The target is a HEPN domain-containing protein from Paenibacillus.

Target sequence: MSPNTANLSLVKERELHADGDSLQSAKTRIWSELSRSHMNLAILLKDEGQLQPALILAHMAAKTKLKEIALHLRLDFPPDRMTYEDLIDRAREIALIDLETELFLNTLSYIAEPENMSLIKDMHAEHVEMILERVRALLEEMSWKAAPSMKESK

Starting minibinder: MSAAERAVSKLLSLEEEDVLEEFDRLLREAFGPDEVQLFSDEEVREFLRFAKEVLKRLKENGASPRKIELVLRVFEAFEDAMFEQAQ

Structure prediction before any mutation:
């Protein structure tokens, strides 16, 4: 089975950036591990019936993934602060996420806030499971879109 | 007698209203002073191991959902500080 053109492009990109990317890859790998850890723990806590902590961890996983991608892509942010809203705004600007995803992430942040806990008291386990699955799928999609073999040039 | 075992023992004994202040203090003891110092890759990995073990043990010991939420808020604040140093 001969490789497709995408595989050859990936090999060329790796070769071009080998010397500079080792330090950048180490930084992004740590944040990737943190995001995956949060998501795995969110699923475990959901399975144990701890729905609010599961939602908080899923929100933390999404926030951490956005931070990972910002470091990986060397995105510019205001020098005095980088908020979750700034991370989402920047992700929209580079077409990493669409409007529907932005609205979902804002909703996730809202339901994860401690002062909004009364709103989630009525949430059922199956609703939390659907939210967690959507976050898990989103983390995979963002990672795939940000990968070096994936060019967002237009 | 790991740092995670000490942290869990203390967290299980704390009242919920004391968790934010007391655990923030404990976390700073475990991972050094909260000064303007660069967090090394090794320190971030150790924090990761610590956080996973604390949450696992809190769950195993039946910590209330509220106590787990408060612990997660302290972890999130610490992660934000690590990220600001990494950029």
């Amino acid at each position: 089975m001969s490789p497709n053109t995408a595989n050859l492009s990936l090999v060329k990109e790796r070769e071009l950036h080998a010397d500079g990317d080792s330090l950048q890859s180490a930084k992004t790998r740590i944040w990737s591990e943190l995001s995956r850890s949060h998501m795995n723990l969110a699923i475990l806590l959901k399975d144990e019936g701890q729905l609010q902590p599961a939602l908080i961890l899923a929100h933390m996983a999404a926030k951490t993934k956005l931070k990972e991608i910002a470091l990986h892509l060397r995105l510019d942010f205001p020098p005095d602060r980088m908020t979750y809203e700034d991370l989402i705004d920047r992700a929209r600007e580079i077409a990493l996420i669409d409007l529907e995803t932005e609205l979902f992430l804002n909703t996730l942040s809202y339901i994860a806030e401690p002062e909004n806990m009364s709103l989630i008291k009525d949430m059922h386990a199956e609703h939390v499971e659907m939210i967690l699955e959507r976050v898990r799928a989103l983390l995979e999609e963002m990672s795939w879109k940000a990968a070096p073999s994936m060019k967002e040039s237009k | 007698m790991s740092a995670a075992e000490r942290a869990v023992s203390k967290l299980l004994s704390l009242e919920e209203e004391d968790v934010l202040e007391e655990f923030d203090r404990l976390l700073r003891e475990a991972f050094g002073p909260d000064e303007v110092q660069l967090f090394s890759d090794e320190e971030v990995r150790e924090f990761l191991r610590f956080a996973k073990e604390v949450l696992k043990r809190l769950k195993e010991n039946g910590a209330s959902p509220r106590k787990i939420e408060l612990v997660l808020r302290v972890f999130e604040a610490f992660e934000d500080a690590m990220f600001e140093q990494a950029q």

Every structure and binding outcome here is a computational prediction, with nothing measured in an assay.

The first candidate pairs F47->Y with L72->I. Binder F47, on helix 3, has no steady target contact, while L72, on helix 4, rests against target P53, I56, L57 and M60. How do these substitutions affect complex formation?

Prediction: It is strongly favoured, and this candidate becomes the reference for further substitutions. Y47 reaches target L34, I72 keeps leucine's partners, and the backbone of binder A86 gains a hydrogen bond to target K27. Better hydrophobic packing may be responsible, though neither substitution can be credited alone.

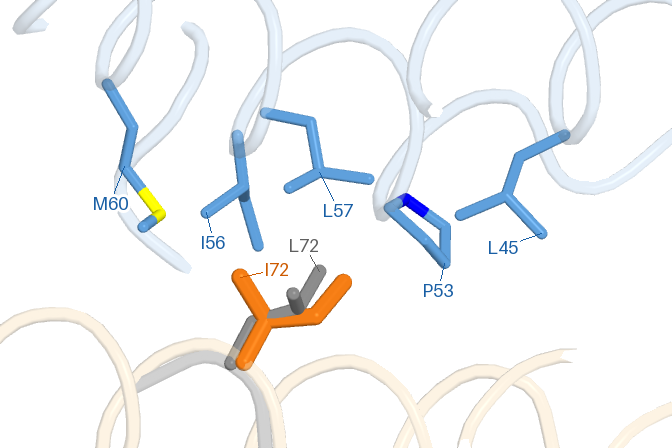
L72->I, with the old side chain in gray, the new one in orange, and target P53, I56, L57 and M60 in blue. Here and below, any dashes link polar atoms that lie close in one sampled model; the description keeps to bonds found in a majority of the models.

Binder P65, on helix 4, touches target Q50. Does P65->N make a weaker or stronger partner?

Prediction: Apparently neither, so proline stays. N65 hydrogen-bonds to target Q52, perhaps only replacing bonds both would otherwise make with water.

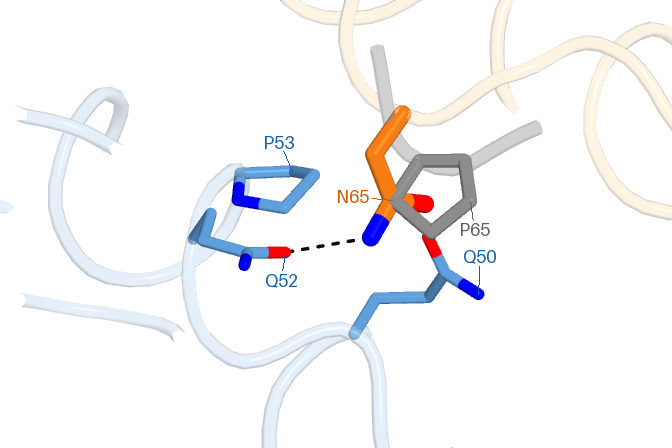
P65->N beside target Q50, Q52 and P53.

Further along helix 4, binder E76 lies against target M60 and forms a salt bridge with K63. Is E76->L a gain or a loss for binding?

Prediction: Seemingly a large loss. Leucine touches target H38 and M60 but cannot pair with the lysine's charge, which probably matters more. The reference keeps E76.

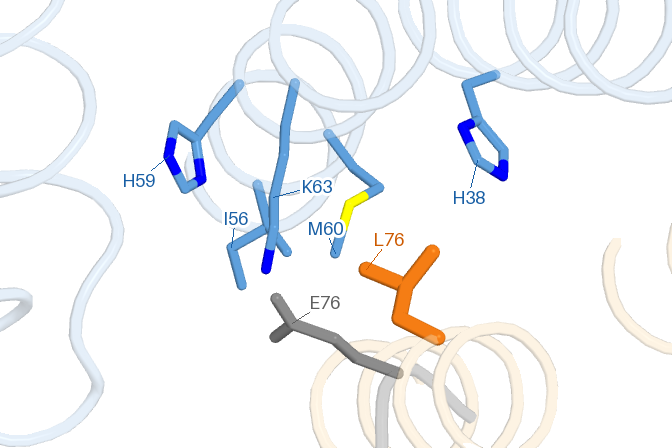
E76->L among target H38, M60 and K63.

Binder I72 sits on the hydrophobic patch of target P53, I56, L57 and M60. Is I72->W an upgrade or a downgrade?

Prediction: A steep downgrade. Tryptophan trades target P53 and I56 for H38 and L41, and the binder shifts position, suggesting the ring is too bulky for the original fit.

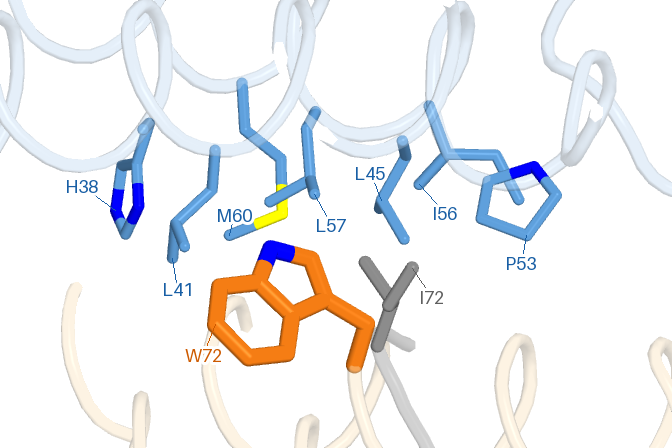
I72->W with target H38, L41, P53, I56, L57 and M60.

I72->M offers that same patch a slimmer, flexible side chain. What happens to complex formation?

Prediction: It is disfavoured, and I72 stays. Methionine keeps target P53, I56 and L57 but misses M60. A compact, branched side chain may settle here at less cost in lost motion.

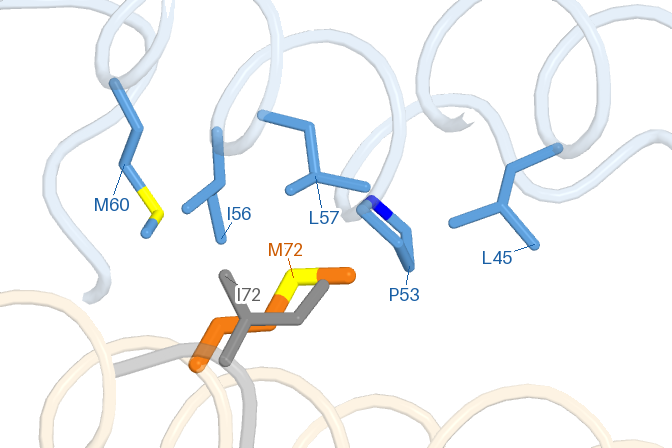
I72->M against target P53, I56, L57 and M60.

P65->E puts a negative charge where the binder's proline meets target Q50. Is this a weaker or stronger partner?

Prediction: Stronger, it appears, and E65 joins the reference. Glutamate leans on target P53, which may help seat this part of helix 4. Binder K59 also reaches target Q50, but it did so with asparagine at 65 to no net benefit.

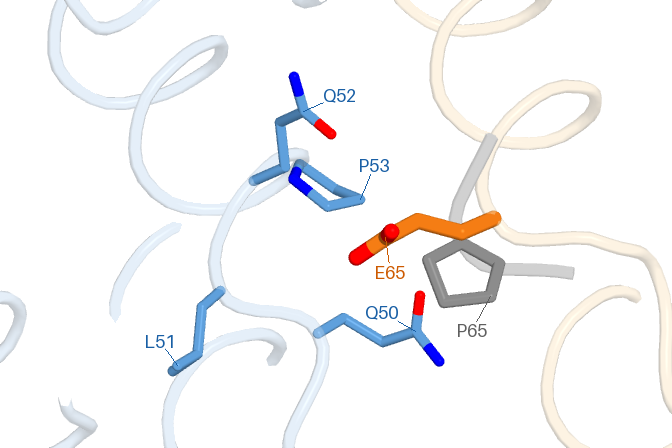
P65->E near target Q50, Q52 and P53.

Binder E84, late in helix 4, has no consistent partner on the target. Does binding gain or lose from E84->L?

Prediction: Seemingly a wash, so E84 remains. Leucine meets target R81, in a contact that may be too peripheral to matter.

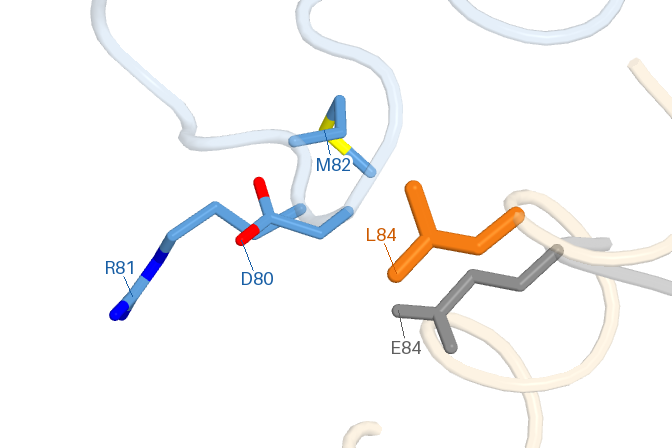
E84->L beside target D80, R81 and M82.

Binder E69, on helix 4, contacts target I56 and P114. Would E69->H be an upgrade or a downgrade?

Prediction: A large downgrade, and it is dropped. Histidine keeps both partners, but other contacts disappear, including binder R73 against target I56. Its rigid ring may fit awkwardly here.

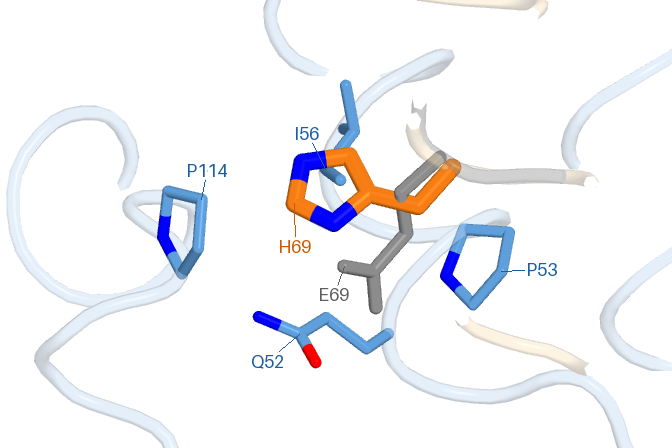
E69->H with target I56 and P114.

Binder F83, near the end of helix 4, nestles among target W31, K67, L71 and M82. What does F83->R do to complex formation?

Prediction: It is strongly disfavoured, so F83 stays. Arginine retains only target W31. It probably suffers both from lost hydrophobic packing and from bringing positive charge near target K67.

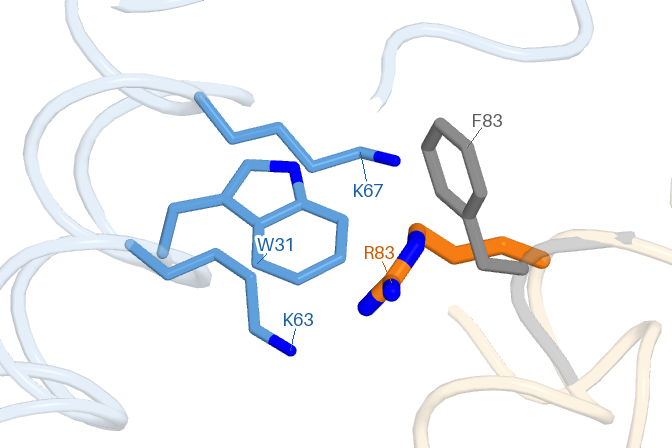
F83->R near target W31, K63 and K67, with the old binder laid onto the new pose.

Binder K56, on helix 3, touches target L44, and binder E79, on helix 4, hydrogen-bonds to target H38. Do K56->L and E79->K together make a weaker or stronger partner?

Prediction: Much weaker, it appears, and neither is kept. The complex cannot be modelled reliably, so contacts offer no explanation and the blame cannot be divided.

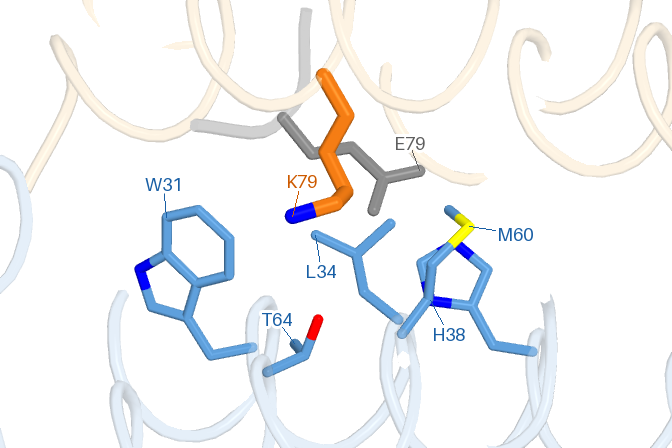
E79->K with target W31, L34 and H38.

E79->L alone replaces the glutamate bonded to target H38 with a nonpolar side chain. Is that a gain or a loss?

Prediction: Seemingly a heavy loss. Leucine finds target W31, L34 and M60, but this packing apparently cannot make up for the missing hydrogen bond. Binder D41 also loses its salt bridge to target R29.

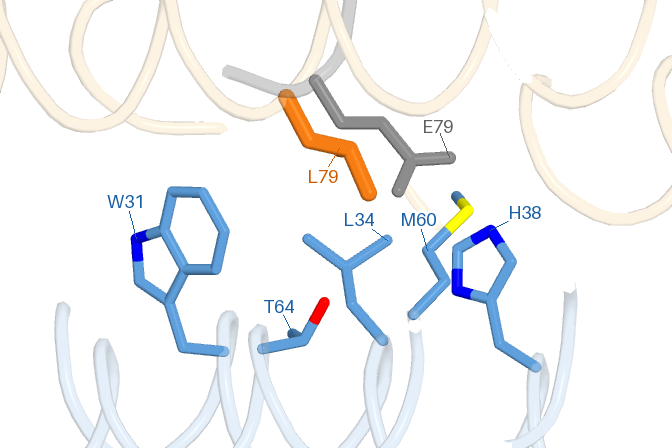
E79->L among target W31, L34, H38 and M60.

E79->H instead offers target H38 a polar ring. Upgrade or downgrade?

Prediction: A severe downgrade, leaving E79 in place. Histidine touches target W31, L34 and H38 without restoring the hydrogen bond. The site likely prefers the reach and charge of glutamate.

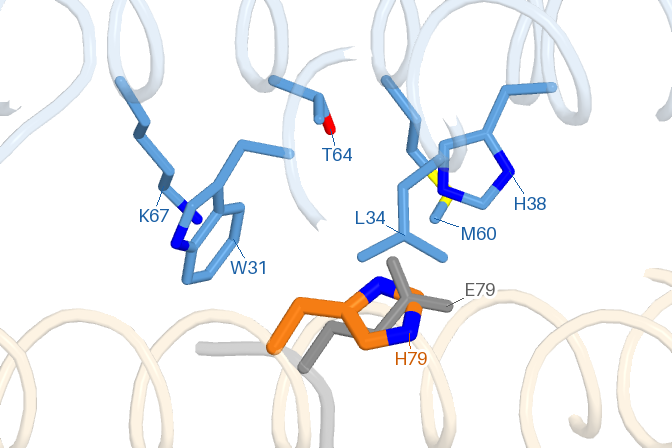
E79->H beside target W31, L34 and H38.

E76->W places a large aromatic group where the binder's glutamate meets target M60 and pairs with K63. How does complex formation respond?

Prediction: It is strongly disfavoured, and the reference stands. Tryptophan lies against target H59, M60 and K63. As with leucine, the lost salt bridge is the likely cost.

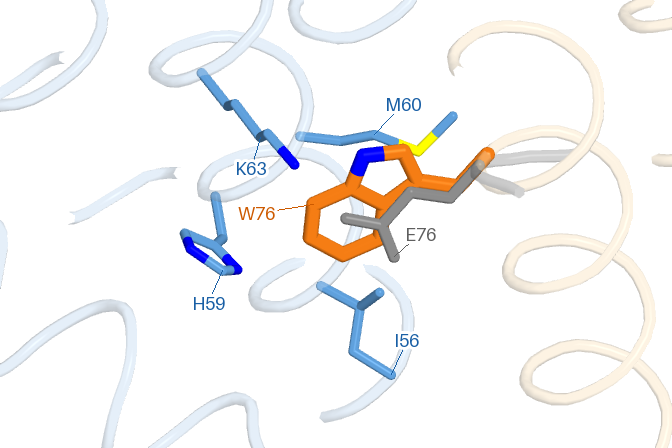
E76->W against target H59, M60 and K63.

Binder L55, on helix 3, only grazes target L41. Is the L55->F candidate a weaker or stronger partner?

Prediction: Weaker, it appears, so L55 stays. Phenylalanine makes fuller contact with target L41, but binder K52, K56 and E69 lose touch with target L41, L44 and P114, respectively. The ring may crowd its neighbours.

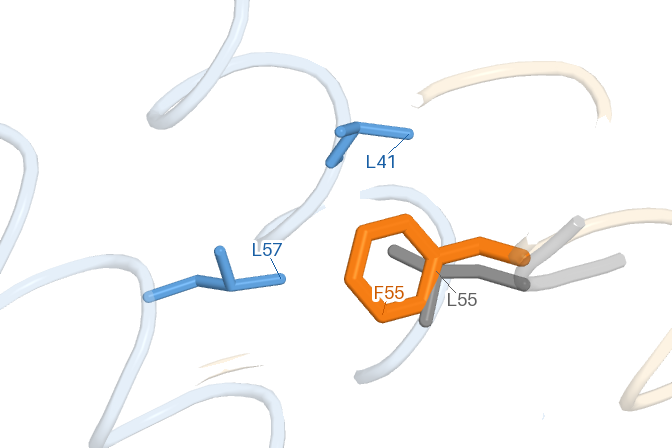
L55->F near target L41 and L57.

E69->M swaps the binder glutamate touching target I56 and P114 for an uncharged chain of similar length. Is it a gain or a loss for binding?

Prediction: Seemingly a gain, and M69 enters the reference. Methionine keeps those partners and adds target Q52, P53 and M117, although binder K56 and I72 let go of target L44 and M60. Its flexible chain probably follows this largely nonpolar surface better than charged glutamate or rigid histidine.

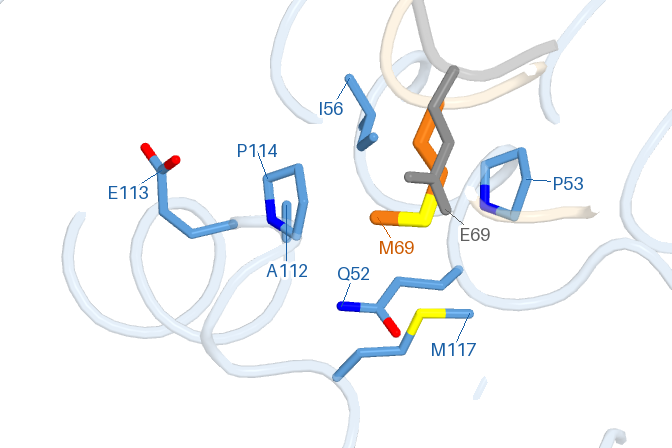
E69->M among target Q52, P53, I56, P114 and M117.

The best design overall carries F47->Y, P65->E, E69->M and L72->I. It is predicted to bind far better than the start, and its interface is modelled with confidence.

Final sequence: MSAAERAVSKLLSLEEEDVLEEFDRLLREAFGPDEVQLFSDEEVREYLRFAKEVLKRLKENGASERKIMLVIRVFEAFEDAMFEQAQ

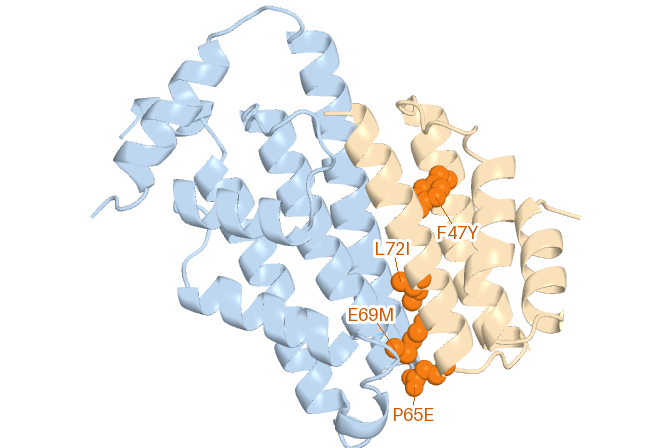
The whole final complex, with the target pale blue, the binder pale orange and the side chains that differ from the start as orange spheres.

For this target, the predictions favour a binder whose helix 4 combines fitted hydrophobic side chains with well-placed acids. Compact I72 and flexible M69 cover the surface around target P53 and I56, while aromatic F83 sits by target W31 and L71. Binder E76 and D80 pair with target K63, D80 also pairs with K67, and binder E79 hydrogen-bonds to target H38. Glutamate is also the preferred choice among those tried at binder position 65. On helix 3, Y47 meets target L34, though its benefit is seen only together with I72.

The predictions argue against extra bulk at binder positions 55 and 72, methionine at 72, histidine at 69 and arginine at 83. They also consistently disfavour giving up the polar bonds of binder E76 or E79, even for a side chain that touches more of the target.